# Fitting a helical minibinder to aspartate-ammonia lyase

This site on aspartate-ammonia lyase from Bacteroidota posed a problem of mixed chemistry. Leucines and aromatic rings lay among serines, asparagines and lysines, so a binder had to cover hydrophobic surface while leaving polar groups a partner or access to water.

Target sequence: MNNTYNLTGNAGEYFVCSELSKLNILPLLTPKNNPLFDIIATNHDGSKHVAIQVKTMGLKNEQGWKLSTGITTRKNNPNLFLALVNLKVNAPNEFYIYQYDDFVNRVNEVYISYIEKPHSRTKEPKKDVKFRWFNFSDFNEDDKSRKNDWSLIINNLI

Starting design, an 84-residue minibinder: SKEFTPEEMKEIVIVFTMMIVALAIIIKQHKKGGFFSPPVKKLLKAQIKIIKKWIKKYFKDPNSPDYKRFMAQLDKMEAFIDKN

Structure prediction before any mutation:
């Protein structure tokens, strides 16, 4: 139904790979049927690796990332990372890098804060929804500091 | 459905342009000492093949200028990989 959305996600994966390549990290895109991560990346001598899941904003969306509820569940894998990608036309792309479980915690914090406050207009309780968001309006100072900071991935490949 | 509005087709063209740019960067960065290793050649050519498959899925008319441009860019990349 929304092949344009899937194509934008694929572009985000390629741009994460291009940034890793600039850092002398070898990225490998996984087959599309891998439900756990999109990229395996290795250091120069192949002695270490990380796995990366990529979440890309739609090109017309300027608010943030719409996410499935799968992002609410920890993976307990310190070698799994998440890259948020904001693809920009005529400007540098933006990337925000997290250890996967740290991102799970942040999304859950944002959702708990949302669900626990009544609707401002109607005062009715919020209903549980089958999706998550992580918007720029949800960013704290730590989130902002992650912009284009690949050090988490680099440090795991030393 | 395979039918896209003009706005959707414009977005599709932008996205393929971006993918090809990203792939060109990846190819450039992995040419070490003037050559690609055989496993790297295989992986890069597989990505080209995948993108060509997606282009054929999204464009019904292979005579469109964008289709021709994308295919020519990918053919040039493949030839570059084969030579090095």
């Amino acid at each position: 139904m929304n092949n344009t959305y899937n194509l934008t996600g694929n572009a985000g994966e390629y741009f994460v790979c291009s940034e890793l390549s600039k850092l002398n990290i070898l990225p490998l895109l996984t087959p599309k049927n891998n439900p756990l991560f999109d990229i395996i990346a290795t250091n120069h001598d192949g002695s270490k690796h990380v796995a990366i899941q990529v979440k890309t904003m739609g090109l017309k969306n300027e608010q943030g990332w719409k996410l499935s509820t799968g992002i609410t569940t920890r993976k307990n894998n310190p070698n799994l990372f998440l890259a948020l990608v904001n693809l920009k036309v005529n400007a540098p792309n933006e990337f925000y890098i997290y250890q996967y479980d740290d991102f799970v915690n942040r999304v859950n914090e944002v959702y708990i804060s949302y669900i626990e406050k009544p609707h401002s207009r109607t005062k009715e309780p919020k209903k549980d929804v089958k999706f998550r968001w992580f918007n720029f309006s949800d960013f704290n100072e730590d989130d902002k500091s992650r912009k284009n900071d690949w050090s988490l991935i680099i440090n795991n490949l030393i | 459905s395979k039918e896209f509005t003009p706005e959707e087709m414009k977005e599709i063209v932008i996205v393929f342009t971006m993918m090809i740019v990203a792939l060109a960067i990846i190819i450039k960065q992995h040419k070490k000492g003037g050559f690609f290793s055989p496993p790297v050649k295989k992986l890069l050519k597989a990505q080209i093949k995948i993108i060509k498959k997606w282009i054929k899925k999204y464009f019904k008319d292979p005579n469109s200028p964008d289709y021709k441009r994308f295919m020519a860019q990918l053919d040039k990349m493949e030839a570059f990989i084969d030579k090095n």

All structures and effects on binding described here were computed predictions, not measurements. In each round, a script edited the current lead, meaning the best design up to that point, and the variant was compared with it. Edits always refer to binder residues.

## Round 1: V15L

Binder V15, in helix 1, rested against target L7 and L59. Lengthening it to leucine was predicted to be beneficial, and the variant became the current lead. L15 kept those neighbours and also reached target T8, which suggested that the extra carbon filled space valine had left open.

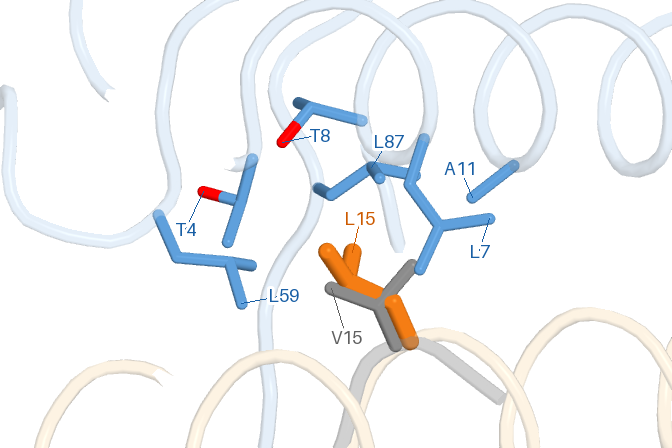
V15L beside target L7, T8 and L59, with the old side chain gray, the new one orange and target residues blue. Throughout, dashed lines are the polar contacts of just the one model drawn; the discussion ignores those that don't recur across predictions.

## Round 2: M19R

Arginine replaced M19, a helix 1 residue lying against target L7, N10 and A11. The edit was expected to hurt badly and was dropped. The variant could not be placed reliably on the target, possibly because burying a charge beside leucine and alanine was too costly.

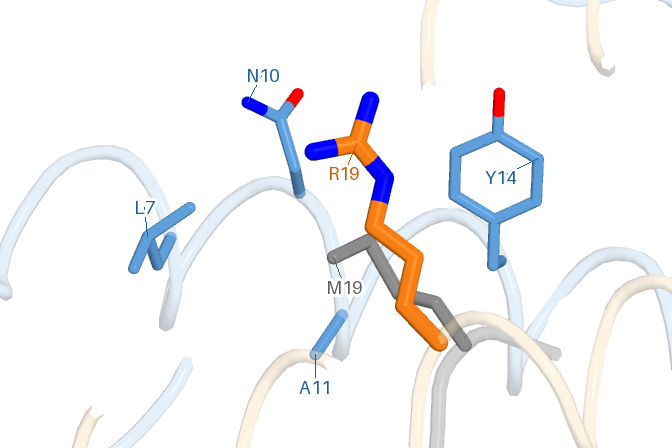
M19R with target L7, N10, A11 and Y14.

## Round 3: L15F

Binder L15, touching target L7, T8 and L59, became phenylalanine. This was predicted to be deleterious, so leucine stayed. The ring met the same residues, but binder M19 lost target L7, and binder E11 left target T4 and L59 while forming a salt bridge with K60. The bulkier ring probably disturbed the packing around it.

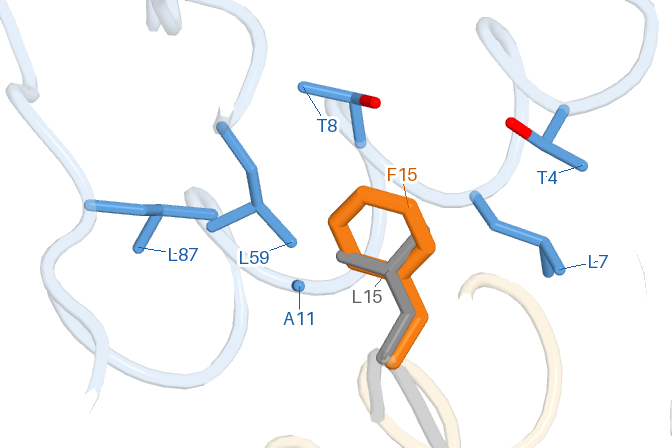
L15F among target L7, T8 and L59.

## Round 4: M19I+Q29D

Both edits fell in helix 1, where M19 contacted target L7, N10 and A11, and Q29 lay against target S21 and K22. Together they were predicted to be neutral and were not kept. I19 added target Y14, whereas D29 lost target K22, and binder H30 traded target S21 for P27. Gains and losses may have cancelled, but the pair could not show what either edit did alone.

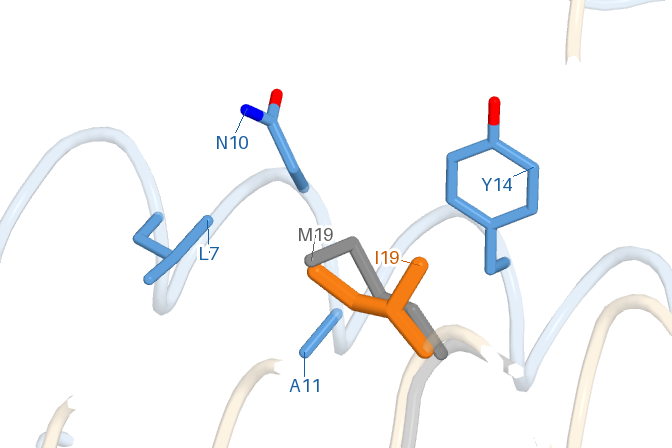
M19I with target L7, N10, A11 and Y14.

## Round 5: E7Q

Binder E7, early in helix 1, only grazed target K60. Swapping its acid for an amide was expected to make little difference, and the current lead stood. Q7 settled against target K60, which also formed a salt bridge with binder E11, while E11 lost target T4. A charge at position 7 therefore seemed dispensable.

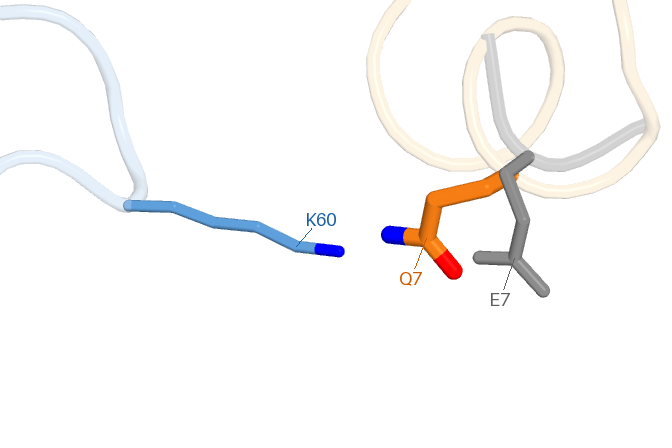
E7Q next to target K60.

## Round 6: I26T+Q29N

Further along helix 1, I26 covered target C17 and S18, and Q29 touched target S21 and K22. Shortening both was expected to help, and the pair was carried forward. T26 hydrogen-bonded to the backbone of target S18 and touched S21, while N29 kept the glutamine's partners. In helix 2, binder L43 gained target L26 and binder I50 gained target Y14. A small hydroxyl side chain plausibly suited this serine-lined stretch, although neither edit was tested alone.

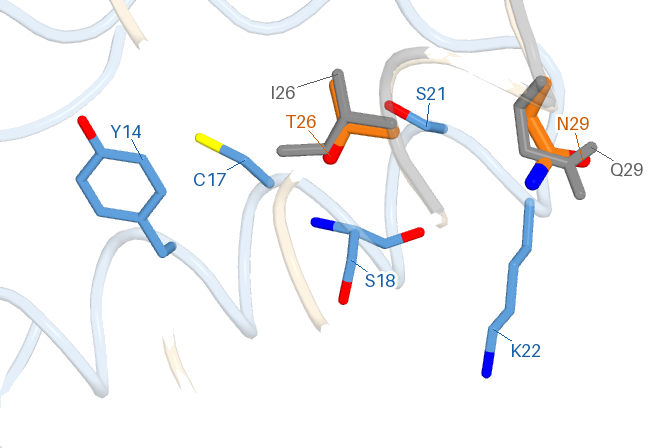
I26T+Q29N facing target C17, S18, S21 and K22.

## Round 7: E8N+Q47W

Binder E8, in helix 1, hydrogen-bonded to target N3. Q47, in helix 2, made a backbone hydrogen bond with target Y14 and lay against Y14 and L29. Replacing them with asparagine and tryptophan was predicted to be strongly deleterious, and both edits were discarded. No dependable model of the complex emerged. Lost hydrogen bonds or crowding by the indole could have been responsible.

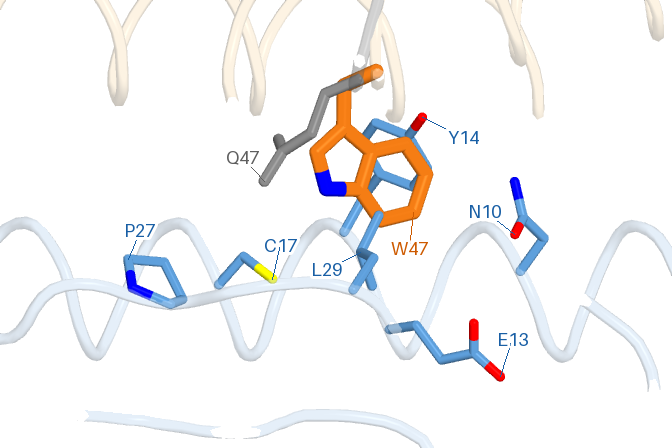
Q47W, overlaid on the current lead's pose, near target Y14, C17, P27 and L29.

## Round 8: F4Y

Binder F4 sat in a loop against target N3. The change to tyrosine was predicted to be neutral, so phenylalanine remained. Y4 touched the same asparagine, and its added hydroxyl apparently found no useful partner.

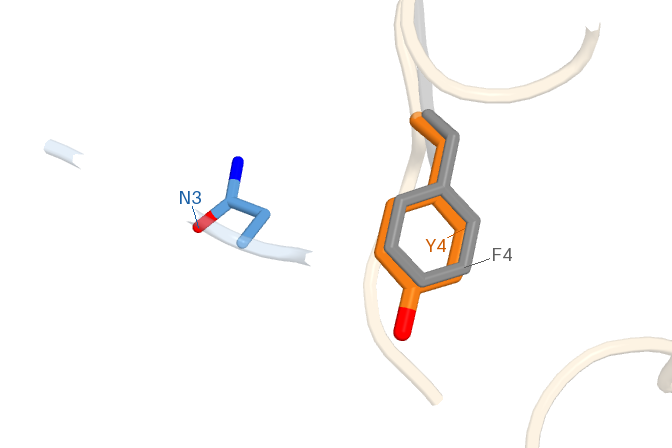
F4Y beside target N3.

## Round 9: E11T+L15W

These edits lay a turn apart on helix 1. E11 hydrogen-bonded to target T4 and touched L59, while L15 contacted target L7, T8 and L59. The combination was expected to hurt severely and was set aside. Its position on the target was too uncertain to assign contacts. An oversized ring at position 15 would fit the phenylalanine result, but E11T may have contributed.

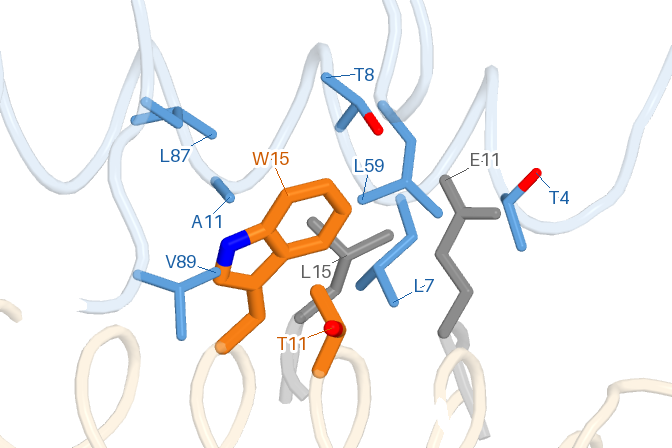
E11T+L15W with target T4, L7, T8 and L59.

## Round 10: E11N+M18V

Binder E11, against target T4 and L59, became asparagine, and M18, reaching from helix 1 to target F15, L59 and L87, became valine. A large deleterious effect was predicted, leaving the current lead unchanged. The modelling gave no trustworthy bound arrangement. Valine may have been too short to reach that hydrophobic cluster, though its effect could not be separated from that of E11N.

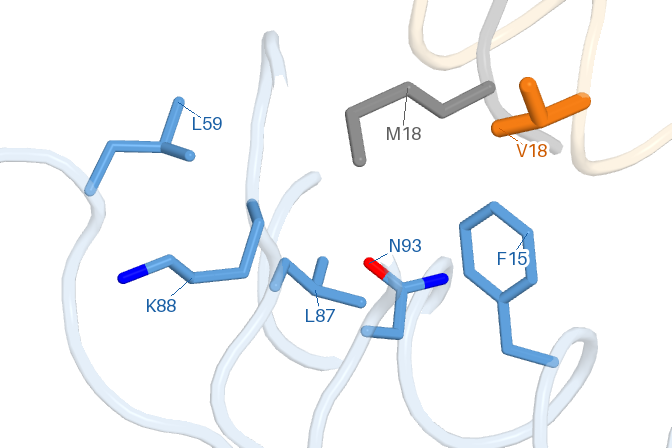
M18V facing target F15, L59 and L87.

## Round 11: E7Y+Y58N

In the current lead, binder E7 formed a salt bridge with target K60, and Y58 in helix 2 leaned on target L7. Editing both was expected to hurt, and neither change was retained. Y7 and N58 only brushed those respective partners, and binder I50 lost target Y14. Since removing the charge at position 7 had been tolerated earlier, lost packing at position 58 was a plausible but unproven cause.

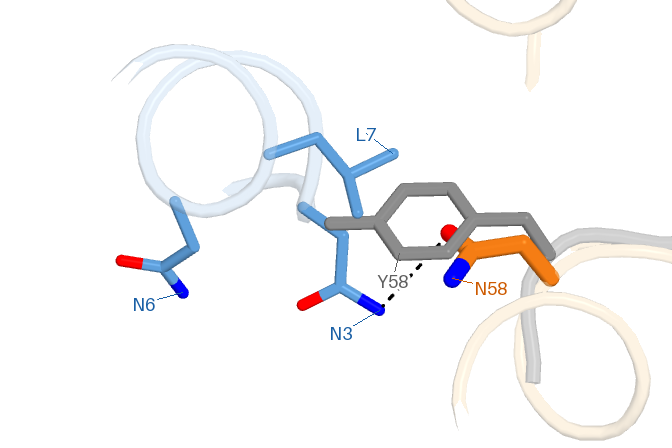
Y58N near target N3, N6 and L7.

## Round 12: M19W

Binder M19 by now touched target L7, N10, A11 and Y14. Tryptophan in its place was predicted to be highly deleterious and was rejected. W19 lost target A11, and binder T26 and H30 both lost target S21, although binder N29 gained a hydrogen bond to it. The indole probably could not sit as deep as methionine and shifted the helix.

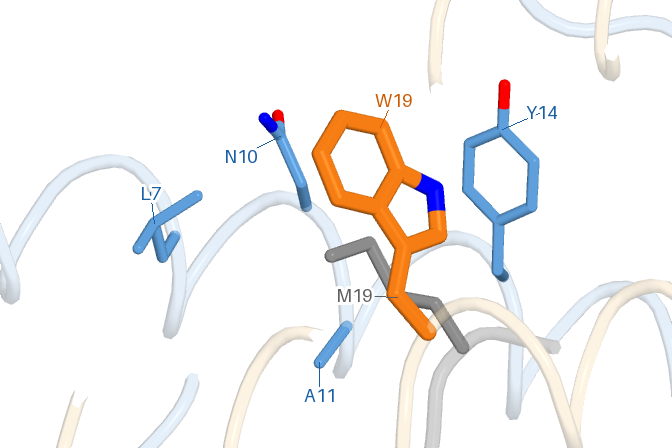
M19W among target L7, N10, A11 and Y14.

## Round 13: E11V

Valine replaced binder E11, which hydrogen-bonded to target T4 and lay against T4 and L59. The edit was expected neither to help nor to hurt appreciably, so glutamate stayed. V11 touched only target T4, and hydrogen bonds to target N3 and S21 disappeared elsewhere, while binder F35 gained target N24 and H44. The glutamate's hydrogen bond thus appeared nonessential, or its loss was offset.

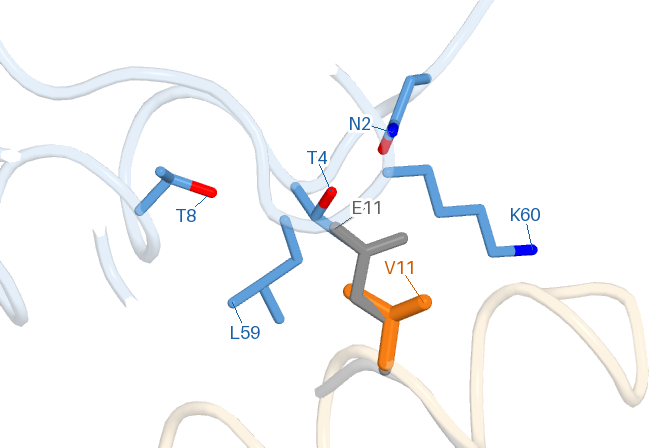
E11V with target T4, T8, L59 and K60.

## Round 14: M19I

Isoleucine was tried alone in place of binder M19, against target L7, N10, A11 and Y14. It was predicted to be beneficial and joined the current lead. I19 had the same partners, so its own contacts did not explain the gain. Elsewhere, binder M18, H30 and F35 gained target V89, P27 and N24, respectively, while H30 lost its hydrogen bond to target S21 and binder L43 lost its packing. The compact, branched side chain may have seated the helix better. In round 4, Q29D or the different background could have masked that benefit.

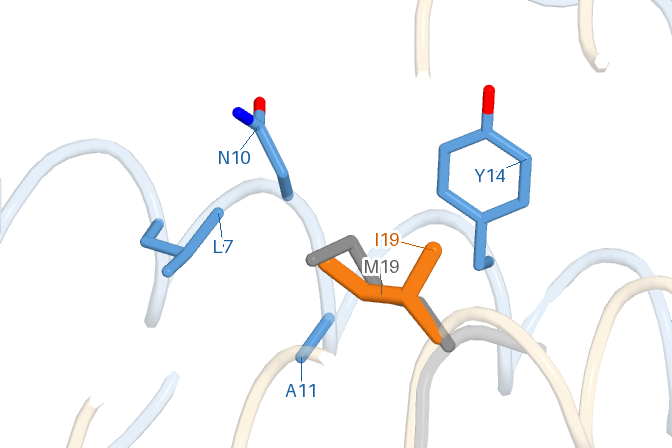
M19I against target L7, N10, A11 and Y14.

## Round 15: E11Y

Binder E11, still resting on target T4 and L59, became tyrosine. This was expected to hurt greatly, and the edit was not adopted. Y11 kept only target L59, while binder I14 lost target L59 and binder M18 lost target V89. Because valine had been tolerated here, the ring's bulk was a likelier cause than the missing charge.

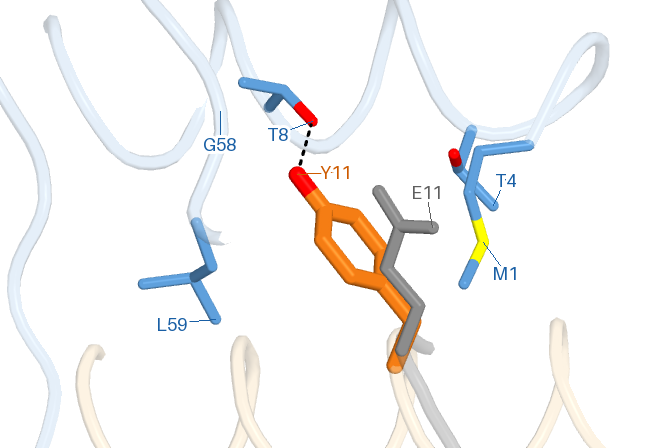
E11Y beside target T4, T8 and L59.

## The resulting design: V15L+M19I+I26T+Q29N

The best design overall came from round 14. Its accumulated edits were predicted to be strongly beneficial relative to the start, and its interface was modelled with confidence.

Final sequence: SKEFTPEEMKEIVILFTMIIVALAITIKNHKKGGFFSPPVKKLLKAQIKIIKKWIKKYFKDPNSPDYKRFMAQLDKMEAFIDKN

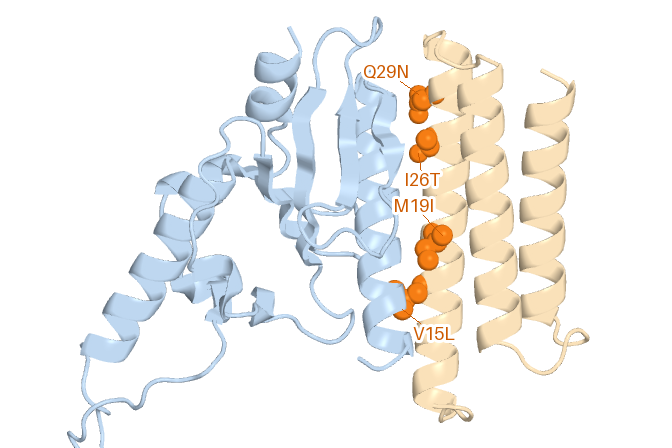
The whole final complex, with the target pale blue, the binder pale orange and the side chains changed by V15L+M19I+I26T+Q29N as orange spheres.

## What the predictions favored

The predictions favored a ridge of nonpolar, mostly aliphatic side chains along binder helix 1. Leucine suited position 15, against target L7, T8 and L59, and isoleucine suited position 19, over target L7, N10, A11 and Y14. Between them, binder M18 reached target F15, L59, L87 and V89, though it was never varied alone. Where the helix crossed target S18, S21 and K22, the small polar pair T26 and N29 was preferred.

Helix 2 supported this ridge, with Q47, I51 and W54 gathered around target Y14, and Y58 against target N3 and L7. The paired edits that removed Q47 or Y58 were expected to hurt, which argued tentatively for keeping both. The edge was more permissive, accepting tyrosine at binder position 4, glutamine at 7 or valine at 11 with little predicted change.

The clearest things to avoid were aromatic rings at binder positions 11, 15 and 19, and arginine at 19. In these models, the target favored medium-sized branched hydrophobic residues around its L7 and A11, with short polar ones facing its serines.